# Substitutions in a nanobody against a Variovorax CdiI-domain protein

An asparagine set among glutamates on a helix marked the modelled binding site on the target, a CdiI immunity protein domain-containing protein from Variovorax. All structures and outcomes here were computed, and none was tested experimentally.

Target sequence: MKRYELIENLTEVYFGQDYDYFGETGAEIMAEYRKACTPAELEALRVEIVDFMRSHPDLETDFPRRFERPAQPEDFGSTIREFLESVLAALK

Starting nanobody: QVQLQESGGGLVQPGGSLRLSCAASGFSSIIYALSWVRQAPGEGREWVSSILLAIGKTWYADSVKGRFTIARDNVKNTLYLLMDSLKSDDTAVYYCAKGSGYYNIEKYDYWGQGTQVTVSS

Predicted starting complex, target first:
């Protein structure tokens, strides 16, 4: 299993070019995501995000170099840090 | 472990039809897409179609749109590719695949062994 597979899935599918298929807000999109996840996947995504943020102090540079830039609904902020923190909050 | 196994390939005349199957196991999550990819002799791999399991959304390459249908049997956990109006250009090995997303075949992590489709008069 490749590193950060769940972050990659989240950004490419749920917050990708077809994001509006899942919802109009980040909260709505995350609600659909959670419906599709097993409990283990939710925990694994949380762990991936925490690990990536800890390992990459310059999120605004490093995240888009590794992943597609996510579509960011207004409720999920305008920076990568705000996006990731909003996802983490939605996983609680 | 994720395991994907294709079947249903064969020899068919132009204008004919085939149904490919992919038996999928080793994962229970529906956050992913499953995809069909084909490779003609001497060519690179070509994305054909994907389905997002959670909501049943489907996508098709322009070269197959209107002729091929991707479908899933949730009870049997089996992915299908229904191919109609087959042309000689559809001759290829067809693979079932799974990865993080659905368009970028370079990011697919799991591949079946492939099944040969030959369209010839």
């Amino acid at each position: 299993m490749k590193r950060y597979e769940l972050i990659e899935n989240l950004t490419e599918v749920y917050f990708g070019q077809d994001y509006d298929y899942f919802g109009e807000t980040g909260a709505e999109i995350m609600a659909e995501y959670r419906k599709a996840c097993t409990p283990a996947e939710l925990e694994a995504l949380r762990v991936e995000i925490v690990d990536f943020m800890r390992s990459h102090p310059d999120l605004e540079t490093d995240f888009p170099r590794r992943f597609e830039r996510p579509a960011q609904p207004e409720d999920f902020g305008s920076t990568i840090r705000e996006f990731l923190e909003s996802v983490l909050a939605a996983l609680k | 472990q994720v395991q994907l196994q294709e079947s249903g390939g064969g020899l068919v005349q132009p204008g004919g039809s085939l149904r490919l199957s992919c038996a999928a196991s080793g994962f229970s999550s529906i956050i992913y897409a499953l995809s069909w990819v084909r490779q003609a002799p001497g060519e690179g791999r070509e994305w054909v179609s994907s389905i997002l399991l959670a909501i049943g959304k489907t996508w098709y390459a322009d070269s197959v749109k209107g002729r091929f249908t991707i479908a899933r049997d949730n009870v049997k956990n089996t992915l299908y590719l229904l191919m109609d109006s087959l042309k000689s250009d559809d001759t290829a090995v067809y693979y079932c695949a799974k990865g993080s997303g659905y368009y970028n075949i370079e990011k697919y992590d799991y591949w079946g062994q492939g099944t040969q489709v030959t369209v010839s008069s």

Residues are numbered sequentially along each chain, not by an antibody scheme. The asparagine, target Asn9, met the binder's CDR1 and CDR3 loops and shared its helix with Glu5, Glu8 and Glu12. Target Val13, Tyr21 and Phe22 formed a more hydrophobic patch. Each variant was made from the best design so far, called the baseline, and compared with it. All substitutions were in the binder.

## Ser28Arg + Ser29Arg

In CDR1, Ser28 had no stable target contact, while Ser29 hydrogen-bonded to target Glu41. With arginine at both positions, the variant ranked far lower. It could not be placed reliably on the target, so contacts offered no explanation.

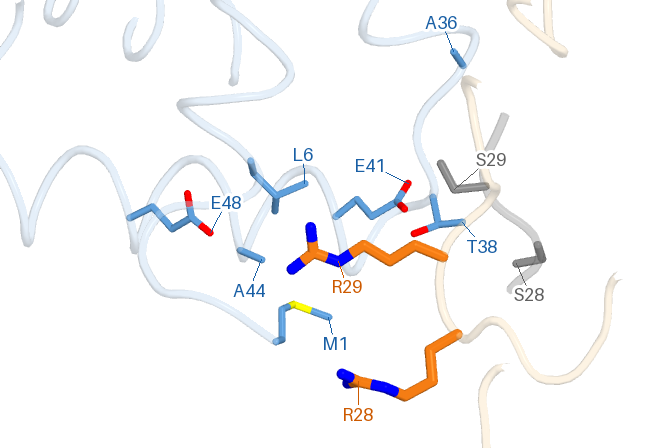
Ser28Arg + Ser29Arg overlaid on the earlier pose near target Thr38 and Glu41, with old side chains gray, new ones orange and target residues blue. These views use one predicted model apiece and draw its polar contacts as dashes; the text goes by what most predictions agree on, which may be fewer bonds.

## Tyr32Asp + Ser100Tyr

Tyr32 in CDR1 rested against target Asn9. Ser100 in CDR3 touched target Glu8 and made a backbone hydrogen bond to Asn9. Predicted affinity decreased sharply with aspartate and tyrosine in their places, and no dependable binding geometry emerged. Negative charge near the acidic helix or extra bulk at position 100 may have been responsible.

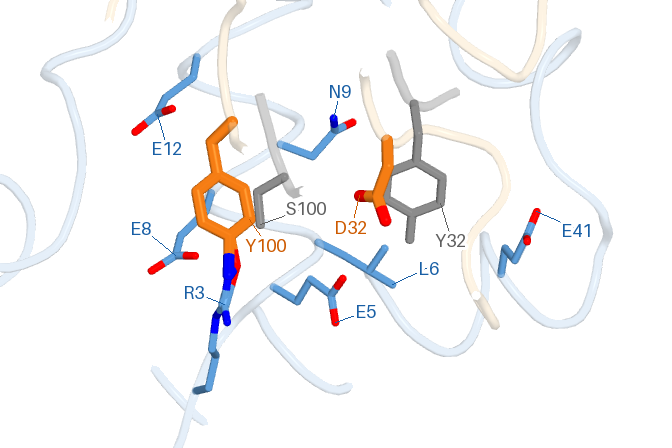
Tyr32Asp + Ser100Tyr beside target Glu5, Glu8 and Asn9.

## Gly101Leu + Lys107Gly

These CDR3 substitutions replaced a glycine that grazed target Glu12 and Val13 and a lysine that formed salt bridges with target Glu8 and Glu12. The pair was predicted to diminish binding greatly. The binder's placement became uncertain, possibly through crowding by leucine or loss of the charge pairing.

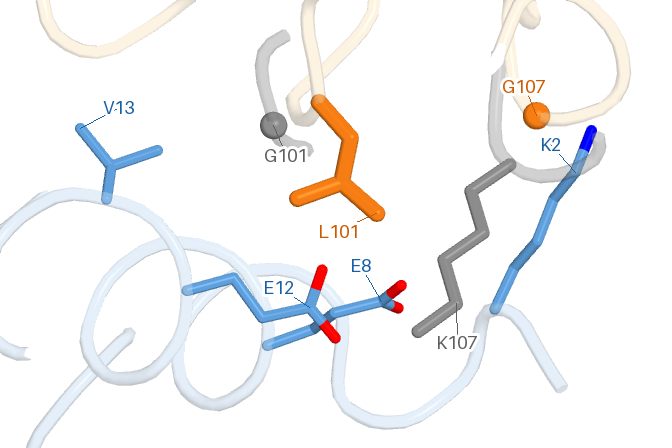
Gly101Leu + Lys107Gly with target Glu8, Glu12 and Val13.

## Ser100Asn + Tyr108Phe

Ser100 lay against target Glu8 and Asn9, whereas Tyr108, also in CDR3, made no lasting contact. The variant with asparagine and phenylalanine ranked higher and became the baseline.

Asn100 kept the backbone bond to Asn9, hydrogen-bonded to Glu8 and packed along target Glu5, Glu8 and Asn9. Binder Ile31 gained a backbone hydrogen bond to target Tyr14, Tyr102 a hydrogen bond to target Gln17, and Asp109 a salt bridge to target Arg3. An amide probably suited this helix because it donates hydrogen bonds without adding negative charge. Phe108 stayed off the target, but its contribution was not isolated.

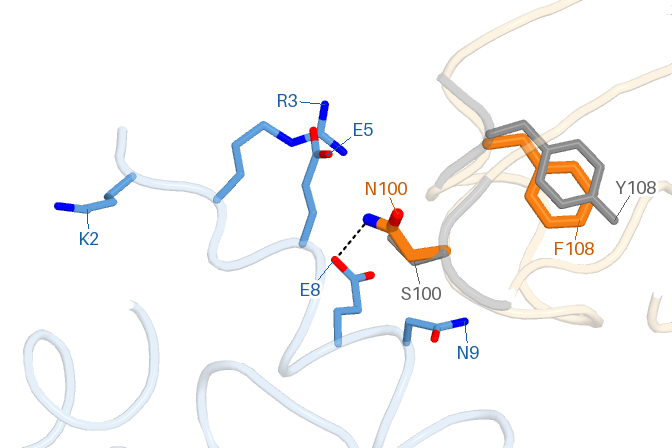
Ser100Asn + Tyr108Phe near target Glu5, Glu8 and Asn9.

## Asn104Asp

Asn104 in CDR3 had no consistent partner on the target. Changing it to aspartate decreased predicted affinity. Asp104 had no partner either, so contacts did not explain the result, although longer-range repulsion from the acidic target was possible.

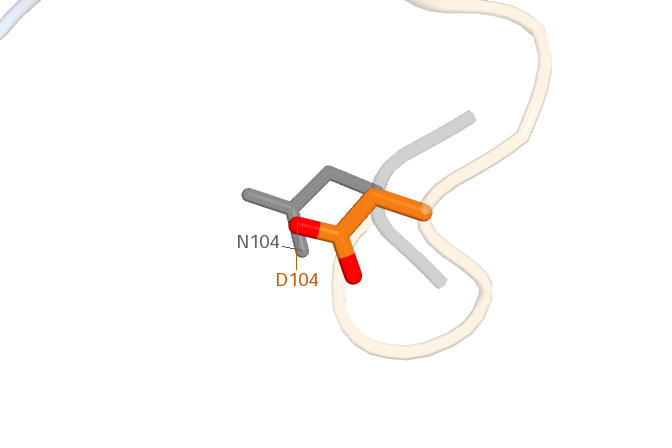
Asn104Asp, with no target residue close enough to be drawn.

## Gly101His + Asp109Glu

Gly101 lightly touched target Glu12 and Val13, and Asp109 in CDR3 paired with target Arg3 while lying near Glu5. Substituting histidine and glutamate sent the design far lower in rank.

His101 hydrogen-bonded to target Glu12, and Glu109 paired with target Lys2 but sat near the like charges of Glu5 and Glu8. Hydrogen bonds from binder Ile31 to target Tyr14 and from binder Trp59 to target Asp18 disappeared. The larger side chains may have shifted the binder, costing more than their new contacts returned.

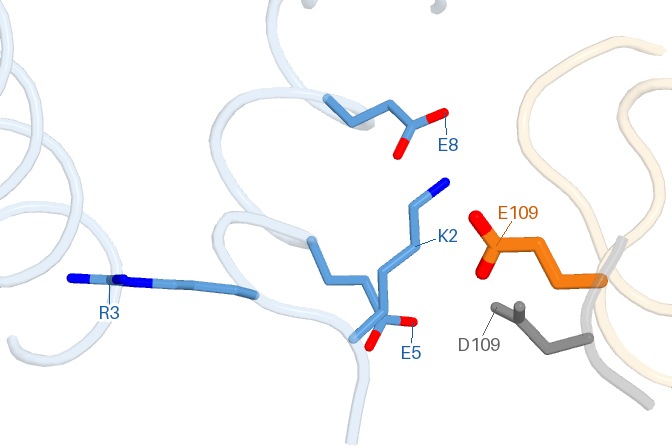
Asp109Glu among target Lys2, Arg3, Glu5 and Glu8.

## Asn100Tyr

Asn100, which contacted target Glu5, Glu8 and Asn9, was changed to tyrosine alone. Predicted affinity decreased steeply. Tyr100 retained the contact with Glu5 and the backbone bond to Asn9 but no longer engaged Glu8, and binder Ile31 lost its bond to target Tyr14. The ring was probably too large to sit against the helix as the amide had.

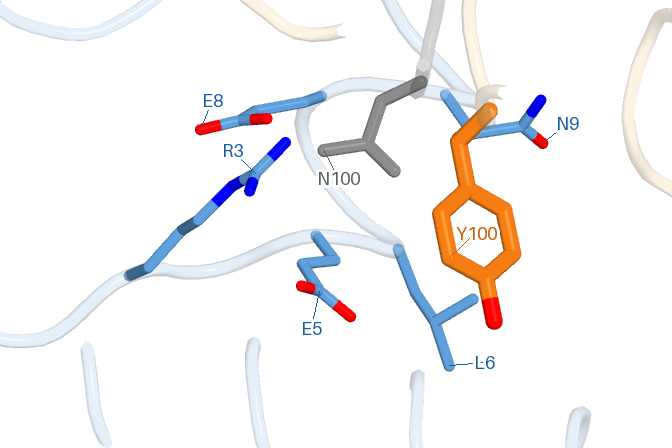
Asn100Tyr against target Glu5, Glu8 and Asn9.

## Ser29Tyr + Tyr32Glu

This CDR1 pair replaced the serine bonded to target Glu41 and the tyrosine lying on target Asn9. It ranked far below the baseline and yielded no trustworthy arrangement of the complex. As with Tyr32Asp, trading a ring for a carboxylate near the acidic helix was a plausible cause, but neither substitution was made alone.

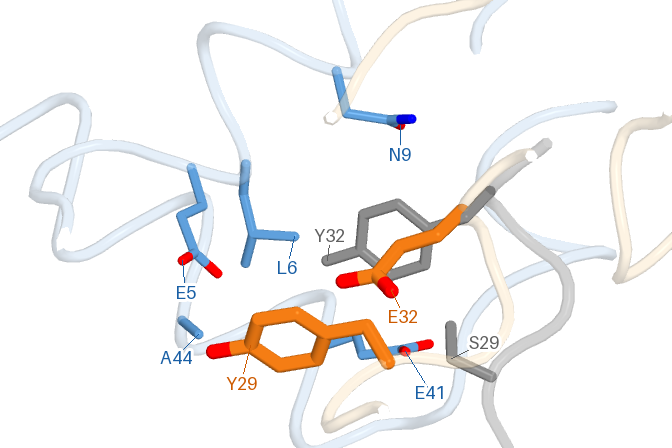
Ser29Tyr + Tyr32Glu near target Glu5, Asn9 and Glu41.

## Ser29Arg + Ile55Val

Ser29 bonded to target Glu41, and Ile55 in CDR2 leaned on target Tyr21 and Phe22. Arginine and valine together were predicted to diminish binding substantially.

Arg29 lay against target Leu6 and Glu41 without forming a salt bridge, while Val55 left the aromatic patch and only brushed target Ala36. Binder Ile30 lost its contact with Ala36, and Ile31 its bond to target Tyr14. The spread of these changes suggested that the binder had shifted as a whole.

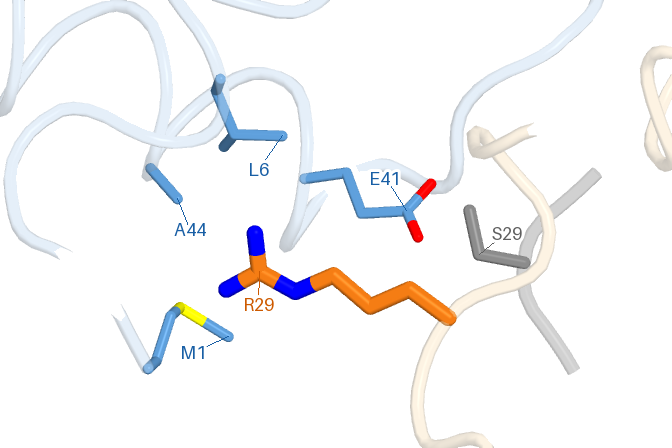
Ser29Arg beside target Leu6 and Glu41.

## Ala33Pro

Ala33 in CDR1 made no persistent contact with the target. Proline there increased predicted affinity and was carried forward.

Pro33 packed against target Val13. Binder Tyr32 now also reached target Met1 and Glu5, and binder Ala54 reached target Tyr14, although Ile31, Leu52 and Ile55 of the binder each gave up some packing. Proline probably helped by covering a hydrophobic side chain, and its ring may also have steadied the loop.

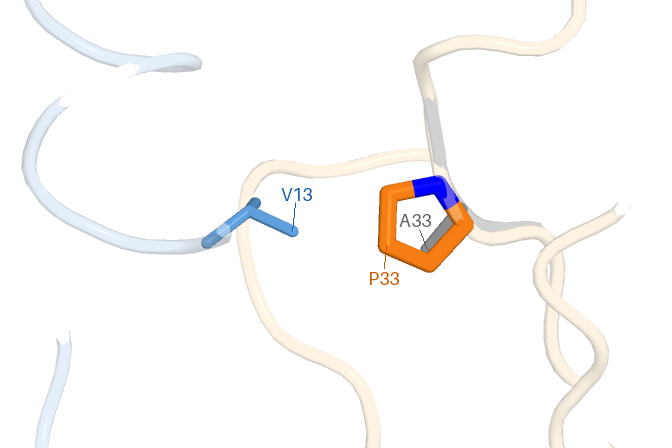
Ala33Pro next to target Val13.

## Asn100Asp + Tyr103Arg

In the new baseline, Asn100 hydrogen-bonded to target Glu5, Glu8 and Asn9, and Tyr103 in CDR3 to target Gln17 and Asp18. The variant carrying aspartate and arginine ranked far lower.

Both new residues formed salt bridges, Asp100 with target Lys2 and Arg103 with target Asp18. However, Asp100 lacked the amide's hydrogen bonds and placed a negative charge beside Glu5 and Glu8, which may have outweighed the new pairings.

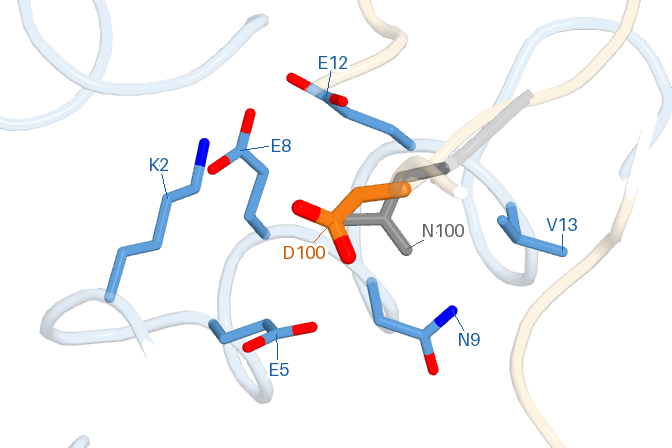
Asn100Asp with target Lys2, Glu5, Glu8 and Asn9.

## Asn100Glu + Tyr110Thr

Here Asn100, bonded to target Glu5, Glu8 and Asn9, was replaced along with CDR3 Tyr110, which skimmed target Met1. Predicted affinity decreased.

Glu100 kept the backbone bond to Asn9 and formed a salt bridge with target Arg3, but lay close to Glu5. Thr110 had no stable contact, and binder Tyr32 parted from target Met1 and Glu5. A carboxylate again seemed a poor stand-in for the amide, though Thr110 may have contributed.

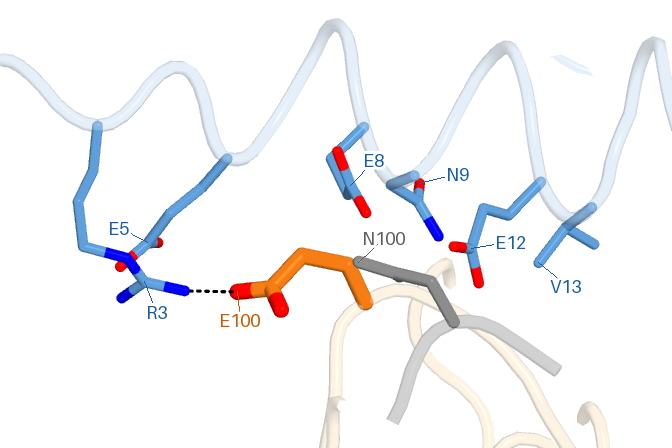
Asn100Glu with target Arg3, Glu5, Glu8 and Asn9.

## Tyr32Pro + Ile55Glu

Tyr32 covered target Met1, Glu5 and Asn9, and Ile55 touched target Phe22. With proline and glutamate, the design ranked much lower, and its position on the target was unresolved. Loss of the aromatic ring, a distorted CDR1 backbone or a charge beside Phe22 could each have played a part.

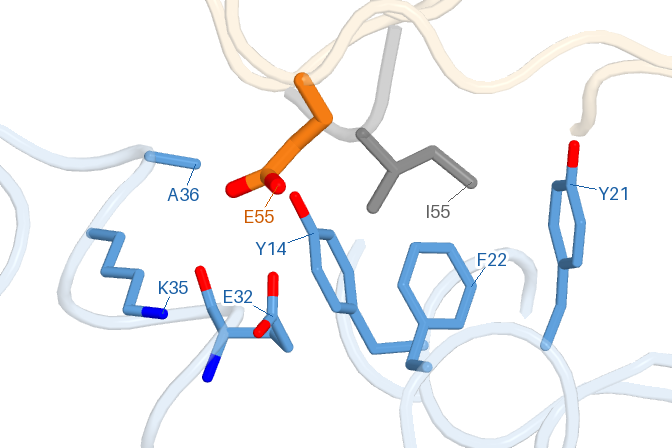
Ile55Glu near target Tyr14, Tyr21 and Phe22.

## Ala54Val + Asp109Asn

Ala54 in CDR2 sat against target Tyr14. Asp109 now formed a salt bridge with target Lys2, near Glu5 and Glu8. Replacing them with valine and asparagine was predicted to diminish binding.

Val54 added a contact with target Ala36, but Asn109 made only glancing contacts, and binder Asn100 lost its hydrogen bonds to Glu5 and Glu8. The salt bridge may have helped position CDR3 despite the nearby like charges.

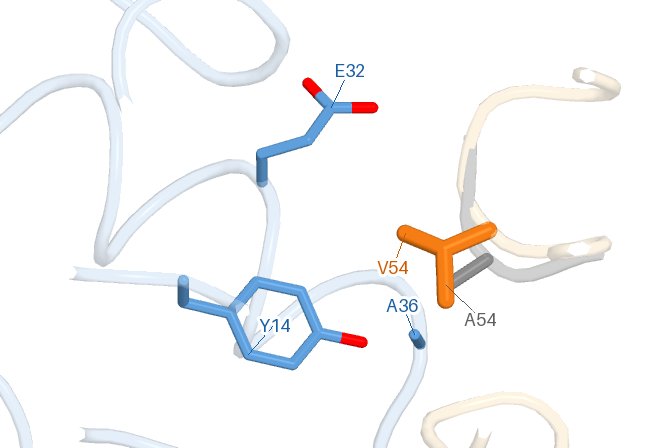
Ala54Val beside target Tyr14, Glu32 and Ala36.

## Leu34Met + Tyr102Phe

Leu34 in CDR1 had no regular target contact. Tyr102 in CDR3 touched target Val13, Asp18 and Tyr21 and hydrogen-bonded to Asp18. Predicted affinity increased with methionine and phenylalanine, and both entered the baseline.

Phe102 gave up the hydrogen bond and settled against target Val13 and Phe22, while binder Val2 in the framework gained a contact with target Met1. A ring without a hydroxyl probably matched the hydrophobic patch better. Met34 stayed off the target, although an indirect effect could not be excluded.

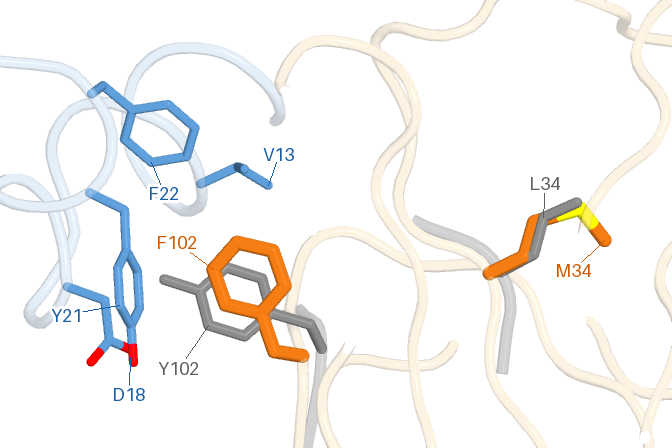
Leu34Met + Tyr102Phe with target Val13, Asp18, Tyr21 and Phe22.

## Lys107Asn

In this baseline, Lys107 formed a salt bridge with Glu68 in a target loop. Asparagine in its place ranked lower. Asn107 scarcely reached Glu68, although binder Phe102 gained a contact with target Tyr21. The lysine's length and positive charge likely mattered on this acidic surface.

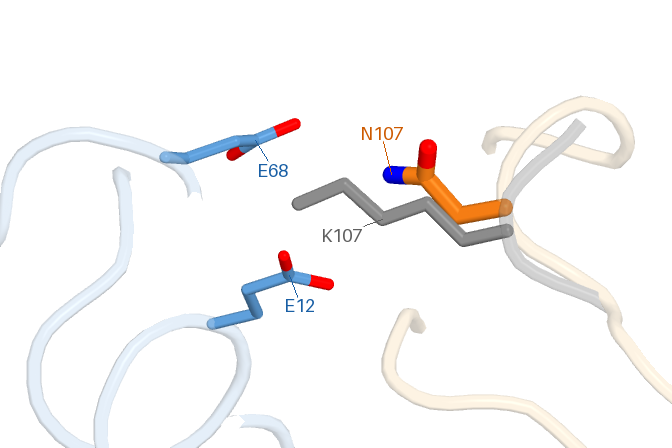
Lys107Asn near target Glu12 and Glu68.

## Asn100Ser + Phe102Arg

Asn100, bonded to target Glu5, Glu8 and Asn9, reverted to serine, and Phe102, resting on target Val13 and Phe22, became arginine. The combination was predicted to diminish binding.

Ser100 kept a backbone bond to Asn9 but made no hydrogen bonds to the glutamates. Arg102 exchanged hydrophobic packing for a salt bridge with target Asp18. Either loss could have accounted for the decline.

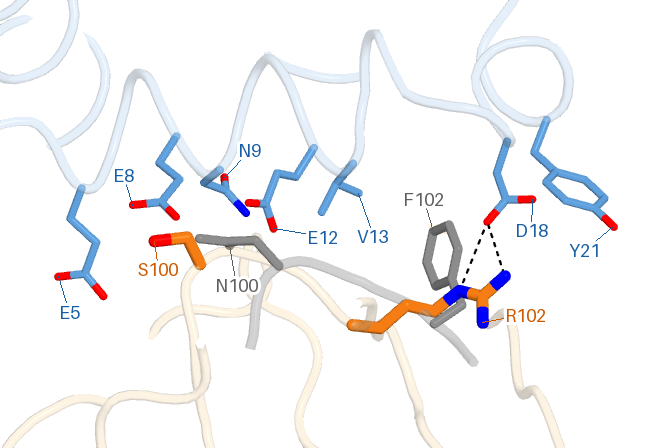
Asn100Ser + Phe102Arg with target Glu8, Asn9, Val13 and Asp18.

## The resulting design

The best design carried Ala33Pro + Leu34Met + Ser100Asn + Tyr102Phe + Tyr108Phe. It ranked far higher than the start, and its interface was predicted with confidence.

Final sequence: QVQLQESGGGLVQPGGSLRLSCAASGFSSIIYPMSWVRQAPGEGREWVSSILLAIGKTWYADSVKGRFTIARDNVKNTLYLLMDSLKSDDTAVYYCAKGNGFYNIEKFDYWGQGTQVTVSS

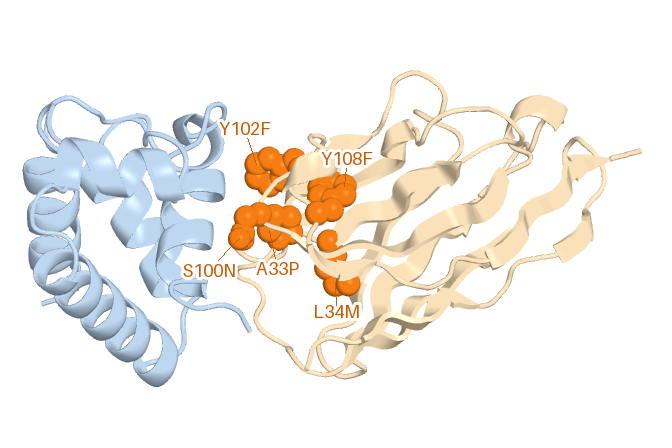
The final complex, with the target pale blue, the binder pale orange and side chains that differ from the start as orange spheres.

## What the predictions favored

Along the target's acidic helix, the predictions favored a compact, neutral hydrogen-bond donor at binder position 100, where asparagine engaged target Glu5, Glu8 and Asn9. At target Val13 and Phe22, they favored nonpolar side chains, supplied by binder Pro33, Leu52, Ile55 and Phe102. Of the retained substitutions, only Ala33Pro was tested alone.

Binder Ile31 and Tyr32 held CDR1 against target Asn9, and binder Lys57 and Trp59 met target Tyr21. Polar pairings completed the interface: Ser29 with target Glu41, Tyr103 with target Gln17 and Asp18, Lys107 with target Glu68, and Asp109 with target Lys2.

Single substitutions argued against tyrosine at binder position 100, aspartate at 104 and asparagine at 107. Paired substitutions argued, less directly, against acids at 100, large residues at 29 or 101, and replacing Tyr32 or Ile55. New salt bridges were not enough to raise predicted affinity when existing hydrogen bonds or hydrophobic packing were lost in exchange.